Editing a minibinder against a DUF2141 domain protein

The target is a DUF2141 domain-containing protein from Putridiphycobacter roseus.

Target sequence: MSLSFGQLKGEIATDKRPLLQPFDFEIVGSKNAILVFNITVNEKGDVVTCELDKMATTGYSTPNMVKGKNKIKAELKFVADTMYPQFHRGTVTITVQKAD

Starting binder sequence: MRSAANLTGAERRLNRELRAIIDPIDEELVDLQNFAERQIVEVSSPEERRQLRAIVERAERIIVALEELVAP

Predicted starting complex, target first:
């Protein structure tokens, strides 16, 4: 729905590129965390790179990072359109909630 | 290894020592992944991109294997 509520930032958000399908920016993990990833998206809407932003991330743990990165690569999709750059850049924030 | 809640005192001490060794290795592997991801957008060759993605995937497999040795 709202890409500008902080979960998506950068060129992708500025250009208001729609998601192709719903994406849940929250995951359950071993400890609470805010994971921030820098991504690039191609013209087809696929995430082609996903880099952990260690400076912006809080509460990091390696298992939670792996889980978040893999979720992004598998599930985060944007609408395809050739008007977007080949390397369309953005920032994705994943909130990790500790399981009770 | 099992969850931390089920560890004996000796197992808990061993887990702390293993964690101290594994955490720096995980950190270096994440740095390698980040380097490889940055290179993917810089190279023009599809073959080079495939090789860089393979590095990221292999690093992840190593991380997962190491994390199986310790409690979360």
């Amino acid at each position: 729905m709202s890409l500008s509520f902080g979960q998506l930032k950068g060129e992708i958000a500025t250009d208001k590129r729609p998601l192709l399908q719903p994406f849940d920016f929250e995951i359950v993990g071993s400890k609470n965390a805010i994971l921030v990833f820098n991504i690039t998206v191609n013209e087809k809407g696929d995430v082609v790179t996903c880099e952990l932003d260690k400076m912006a991330t809080t509460g990091y743990s390696t298992p939670n990072m792996v889980k978040g990165k893999n979720k992004i690569k598998a599930e985060l999709k944007f609408v395809a359109d050739t008007m977007y750059p080949q390397f369309h850049r953005g920032t994705v924030t994943i909130t990790v909630q500790k399981a009770d | 290894m099992r969850s931390a809640a089920n560890l004996t005192g000796a197992e808990r001490r061993l887990n702390r020592e293993l964690r101290a060794i594994i955490d720096p290795i995980d950190e270096e592997l994440v740095d390698l992944q980040n380097f490889a991801e940055r290179q993917i957008v810089e190279v023009s060759s599809p073959e080079e991109r495939r090789q860089l993605r393979a590095i990221v995937e292999r690093a992840e497999r190593i991380i997962v294997a190491l994390e199986e040795l310790v409690a979360p």

Every structure and binding outcome described here is a computed prediction, not a measurement.

1. What does aspartate in place of Glu37 do in the binder's first helix? The modelled interaction gets weaker. The glutamate rests against the target's Thr49 and Cys50, hydrogen-bonds to the Cys50 backbone and forms a salt bridge with Lys73. Aspartate has the same charge but is one carbon shorter, which may cost this design needed reach, though the variant's placement is too uncertain to tell. The starting design remains the reference, the best so far.

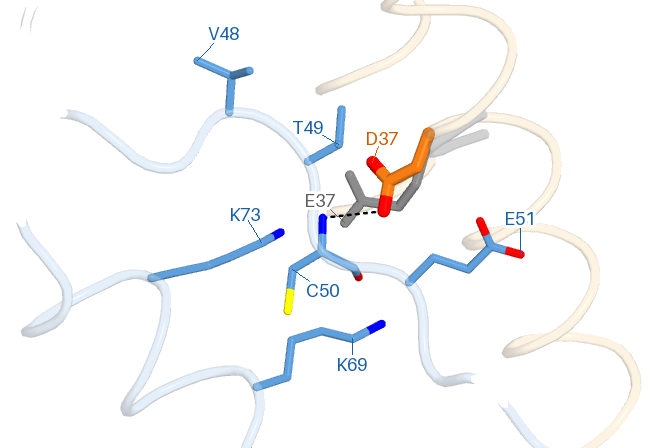
Aspartate in place of Glu37 near the target's Thr49, Cys50 and Lys73, with the old side chain gray, the new one orange and target residues blue. Here and below, any dashes link polar atoms that lie close in one sampled model; a bond that most other predictions lack is treated as absent in the text.

2. How does aspartate in place of Gln33 fare, one turn back along that helix? The calculation disfavors it. The glutamine only grazes the target's Met65 and Lys69, and the variant cannot be positioned reliably, so the contacts leave the loss unexplained. Gln33 stays.

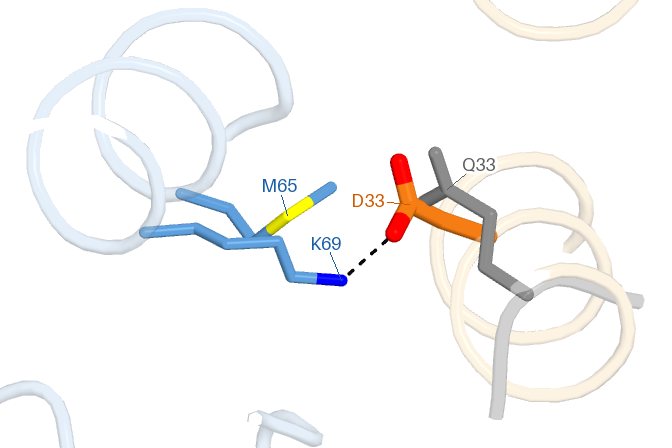
Aspartate in place of Gln33, with the target's Met65 and Lys69.

3. What about valine in place of Asp26, also in the first helix? The modelled interface improves. Valine gives up the aspartate's hydrogen bond to the target's Thr62 but still sits against that residue. Elsewhere, the binder's Arg19, Asp23 and Glu27 pick up contacts with the target's Pro63, Thr62 and Tyr60 respectively, while its Asp31, Asn34 and Glu37 lose contacts with Lys54, the Leu52 backbone and Cys50. A small nonpolar group may be easier to bury here than a charge, letting the helix resettle. This variant becomes the reference.

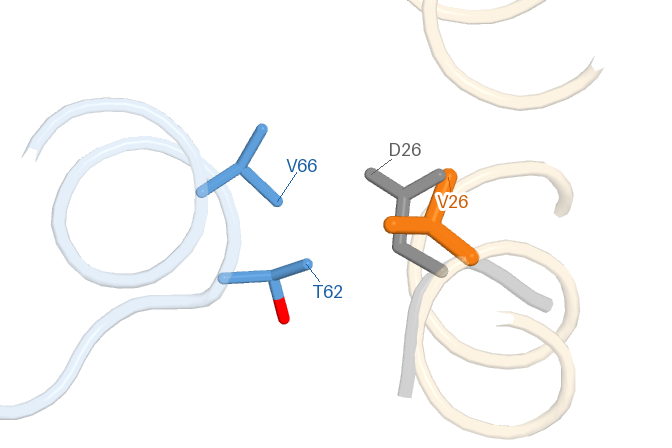
Valine in place of Asp26, with the target's Thr62 and Val66 and the old binder laid onto the new pose.

4. Does phenylalanine in place of Glu37 suit the target? The modelled interaction gets much weaker, with no dependable placement for the binder. In the reference, the glutamate pairs with the target's Lys69 and Lys73 and hydrogen-bonds to the Cys50 backbone. A bulky, uncharged ring can fill neither role, which probably explains the drop. Glu37 is kept.

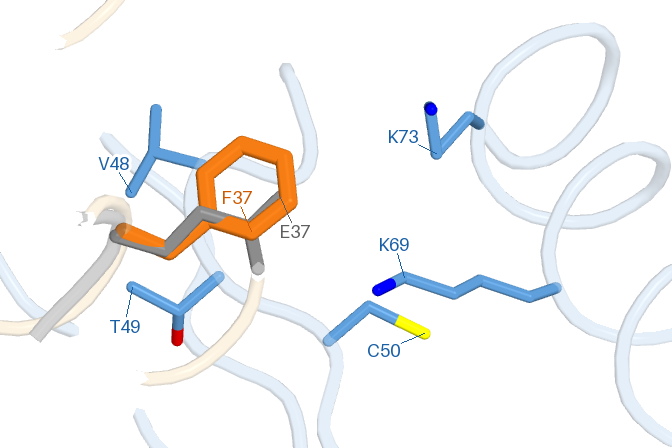
Phenylalanine in place of Glu37, with the target's Thr49, Cys50, Lys69 and Lys73.

5. What follows from asparagine in place of Val30, in the first helix? This edit is expected to help. Like valine, asparagine lies against the target's Met65, but its amide also hydrogen-bonds to Lys69. The binder's Glu37 lets go of that lysine, while in the second helix Glu60 gains a salt bridge to the target's Lys73 and Glu67 meets Val66. Adding a polar partner with little change in size seems to be the advantage. Asn30 joins the reference.

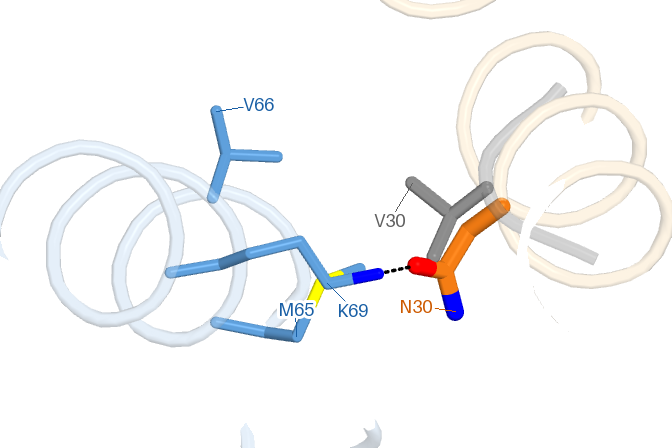
Asparagine in place of Val30, with the target's Met65, Val66 and Lys69.

6. Does glutamate in place of Asp31, the next residue along, make a difference? The modelled interaction is essentially unchanged. Neither acid keeps a lasting contact with the target, so the extra length apparently has nothing to act on. The reference retains Asp31.

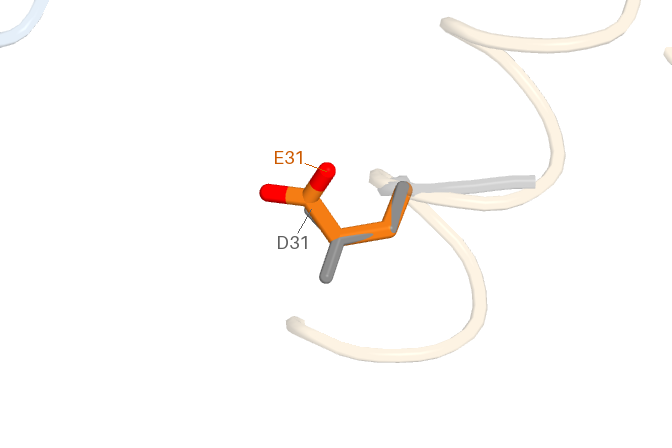
Glutamate in place of Asp31, with no target residue near enough to be drawn.

7. What happens with aspartate in place of Glu27 and serine in place of Asn34, both in the first helix? The modelled interface deteriorates sharply. Aspartate preserves the hydrogen bonds and packing with the target's Tyr60 and Thr62 but loses the salt bridge to Lys54, which the binder's Asp31 takes up. Serine still touches the target's Glu51 but lacks the asparagine's hydrogen bond to Lys69. The binder's Glu60 also parts from Lys73. Lost reach is a plausible cause, but this variant cannot separate the edits, and neither is kept.

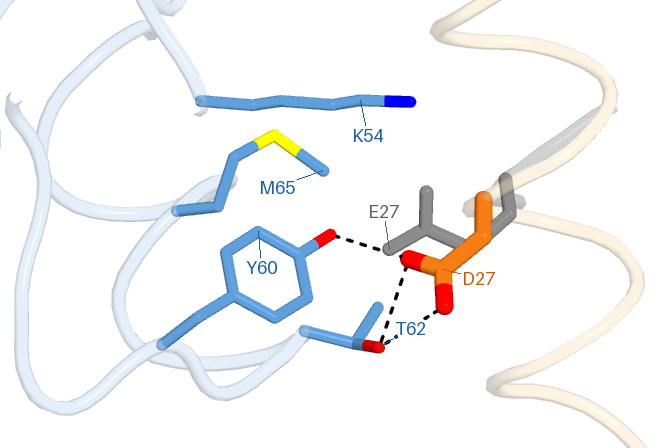
Aspartate in place of Glu27, with the target's Lys54, Tyr60, Thr62 and Met65.

8. How does lysine in place of Arg38 compare, late in the first helix? It is expected to hurt. Both residues form a salt bridge with Glu51 on a target strand, although the binder's Glu60 loses its link to Lys73 in the variant. Arginine's broad, flat charged group may hold the glutamate better than lysine's single amine, but the contacts do not establish that. Arg38 stays.

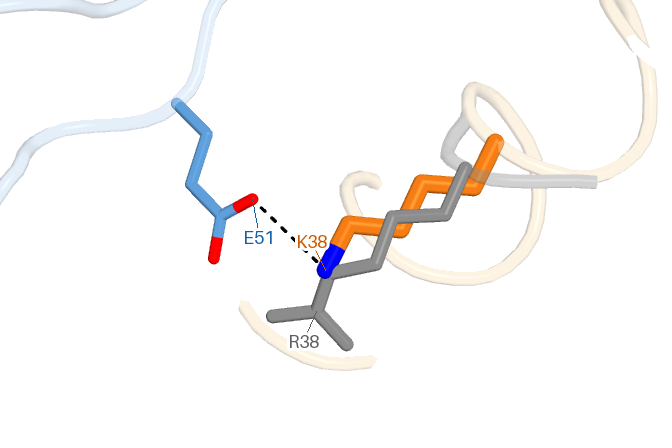
Lysine in place of Arg38, with the target's Glu51.

9. What comes of alanine in place of Ile40 in the first helix, with leucine in place of Arg53 in the second? The pair is disfavored by the calculation. Before and after, position 40 only brushes the target's Phe87, and position 53 its Val48. The binder's Arg49 even gains a contact with Phe87, so the contacts offer no clear explanation, and neither edit can be singled out. Both are dropped.

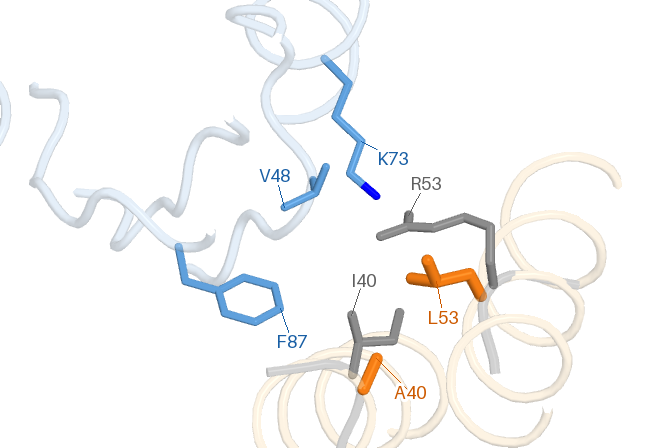
Alanine in place of Ile40 and leucine in place of Arg53, with the target's Val48, Lys73 and Phe87.

10. And glutamine in place of Glu37, together with proline in place of Ile40? The modelled interaction becomes far weaker, and the binder's position is no longer well defined. Glutamine lacks the charge that pairs with the target's Lys73. The isoleucine has little contact with Phe87 to lose, but proline removes a backbone hydrogen-bond donor and may distort the binder's helix. Either change could be responsible, and the reference stands.

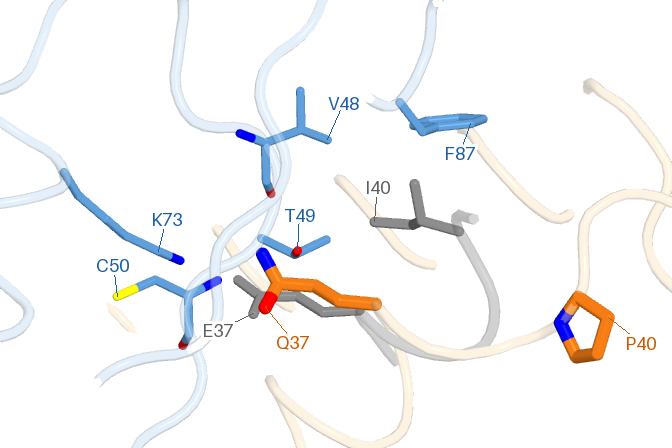
Glutamine in place of Glu37 and proline in place of Ile40, with the target's Thr49, Cys50, Lys73 and Phe87 and the variant laid onto the earlier design's pose.

11. How does the second helix take alanine in place of Glu60 and asparagine in place of Val64? The modelled interaction gets stronger. Alanine gives up the salt bridge to the target's Lys73 and has no regular partner. Asparagine hydrogen-bonds to the target's Asn70, where valine made no consistent contact. Matching amide with amide is an appealing explanation, but the edits arrive together and share the credit. The result also suggests that the lost Glu60 bridge is not enough to explain variants 7 and 8. Both edits enter the reference.

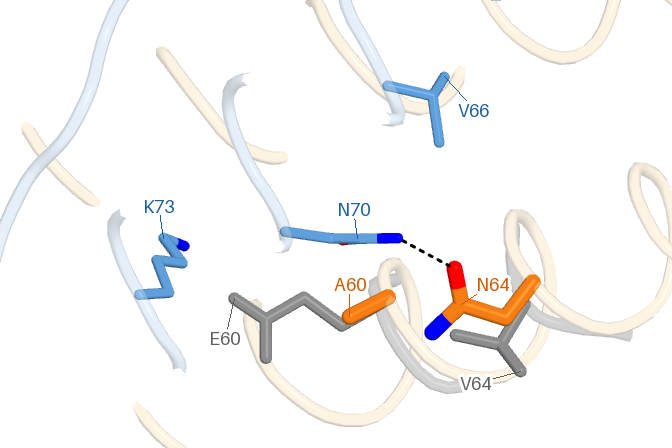
Alanine in place of Glu60 and asparagine in place of Val64, with the target's Val66, Asn70 and Lys73.

12. What do proline in place of Ala10 and aspartate in place of Gln33 do to this reference? The modelled interface holds about level. Position 10, early in the first helix, has no sustained target contact with either residue. At position 33, a hydrogen bond to the target's Lys69 becomes a salt bridge, perhaps an even trade. Aspartate here was disfavored in variant 2, so its effect seems to depend on the rest of the binder. Neither edit is carried forward.

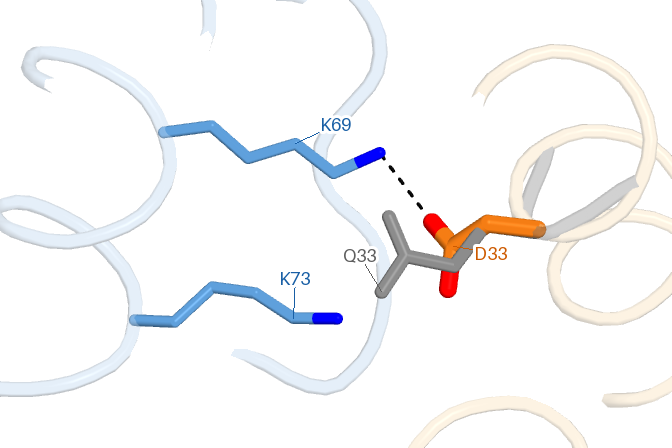
Aspartate in place of Gln33, with the target's Lys69 and Lys73.

13. What does aspartate in place of Glu27 do on its own? The calculation shows no real preference. The shorter acid loses the salt bridge to the target's Lys54 and the packing against Tyr60, yet still hydrogen-bonds to Tyr60 and Thr62, which may be what matters most. That points to Ser34, or the combination, as the trouble in variant 7, although the reference has since changed. Glu27 remains.

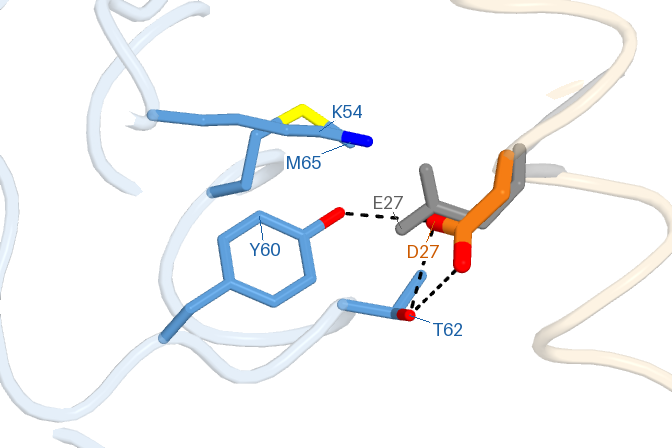
Aspartate in place of Glu27, with the target's Lys54, Tyr60, Thr62 and Met65.

14. How does glutamate in place of Asp31 fare with the edited second helix? The modelled interaction hardly moves. As in variant 6, neither side chain engages the target persistently, and the reference keeps its aspartate.

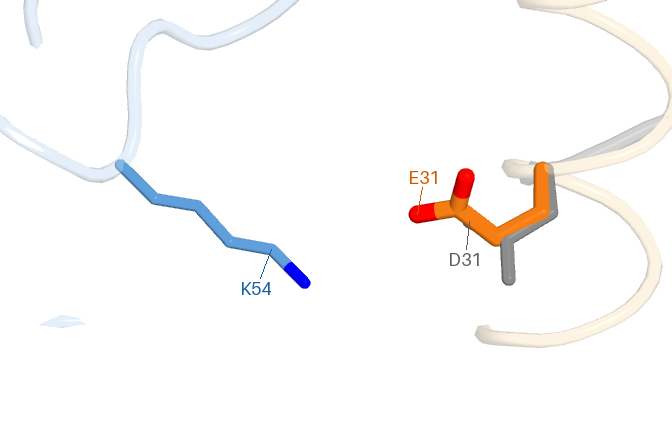
Glutamate in place of Asp31, with the target's Lys54.

15. What is the effect of phenylalanine in place of Asn30? The calculation strongly disfavors it. The ring spreads across the target's Met65, Val66 and Lys69, but the hydrogen bond to Lys69 is gone. Valine lacked that bond too, so bulk is probably part of the problem: touching more of the target's helix need not mean fitting it better. Asn30 is retained.

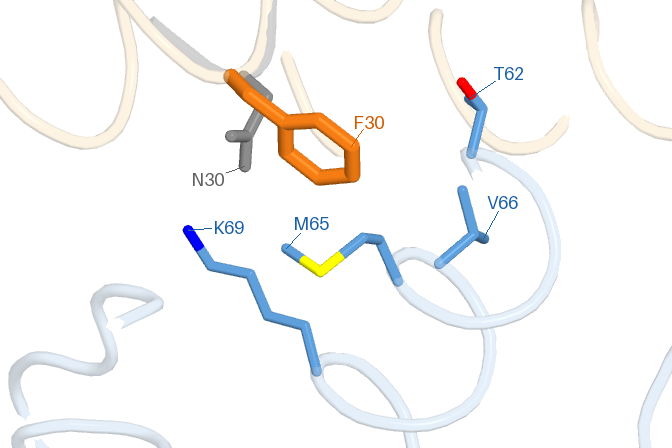
Phenylalanine in place of Asn30, with the target's Thr62, Met65, Val66 and Lys69.

16. What does aspartate in place of Glu37 do in the current reference? The modelled interaction stays about the same. Aspartate keeps the contact with the target's Thr49 and the hydrogen bond to the Cys50 backbone, but loses the Lys73 salt bridge. The binder's Ile40 now meets Thr49, while its Asn34 releases Lys69. The same edit was disfavored in variant 1, so contacts gained since then may make glutamate's reach less important. The reference is unchanged.

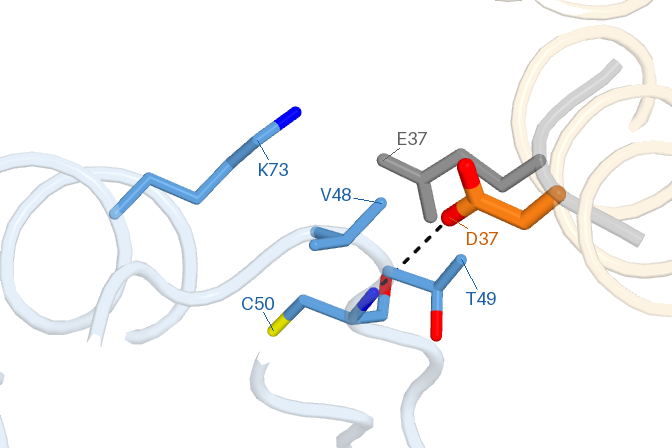
Aspartate in place of Glu37, with the target's Val48, Thr49, Cys50 and Lys73.

The best design is variant 11, which carries Val26, Asn30, Ala60 and Asn64. The calculation favors it strongly over the starting design and predicts its interface with confidence.

Final binder sequence: MRSAANLTGAERRLNRELRAIIDPIVEELNDLQNFAERQIVEVSSPEERRQLRAIVERAARIINALEELVAP

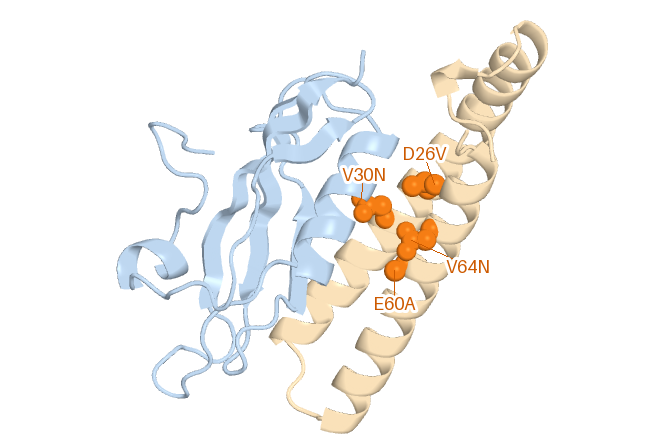
The whole final complex, with the target pale blue, the binder pale orange and side chains that differ from the start as orange spheres.

What does this target want from a binder? The predictions favor a first helix that presents a small nonpolar residue at position 26 to the target's Thr62, and an acid of either length at 27 to Tyr60 and Thr62. The target's Lys69 is met by the binder's Asn30, Gln33 and Asn34, with the clearest evidence for the compact amide at 30. Further along, they favor an acid at 37 for the target's Cys50 backbone, with glutamate the safer choice, and arginine at 38 for its Glu51.

The binder's Arg19, Asp23 and Val41 add packing against the target's Pro63, Thr62 and Phe87, though these positions are untested. From the second helix, Ile63 and Glu67 cover the target's Val66, and Asn64 reaches its Asn70, an edit favored in combination with Ala60. Binder position 31 accepts either acid.

The calculations argue against phenylalanine at binder positions 30 and 37, and against lysine at 38. Serine at 34, glutamine at 37, alanine or proline at 40 and leucine at 53 also call for caution, though each appears only in a disfavored pair. Overall, the predictions favor well-placed hydrogen bonds and modest side chains over added bulk, while the value of a salt bridge depends on its surroundings.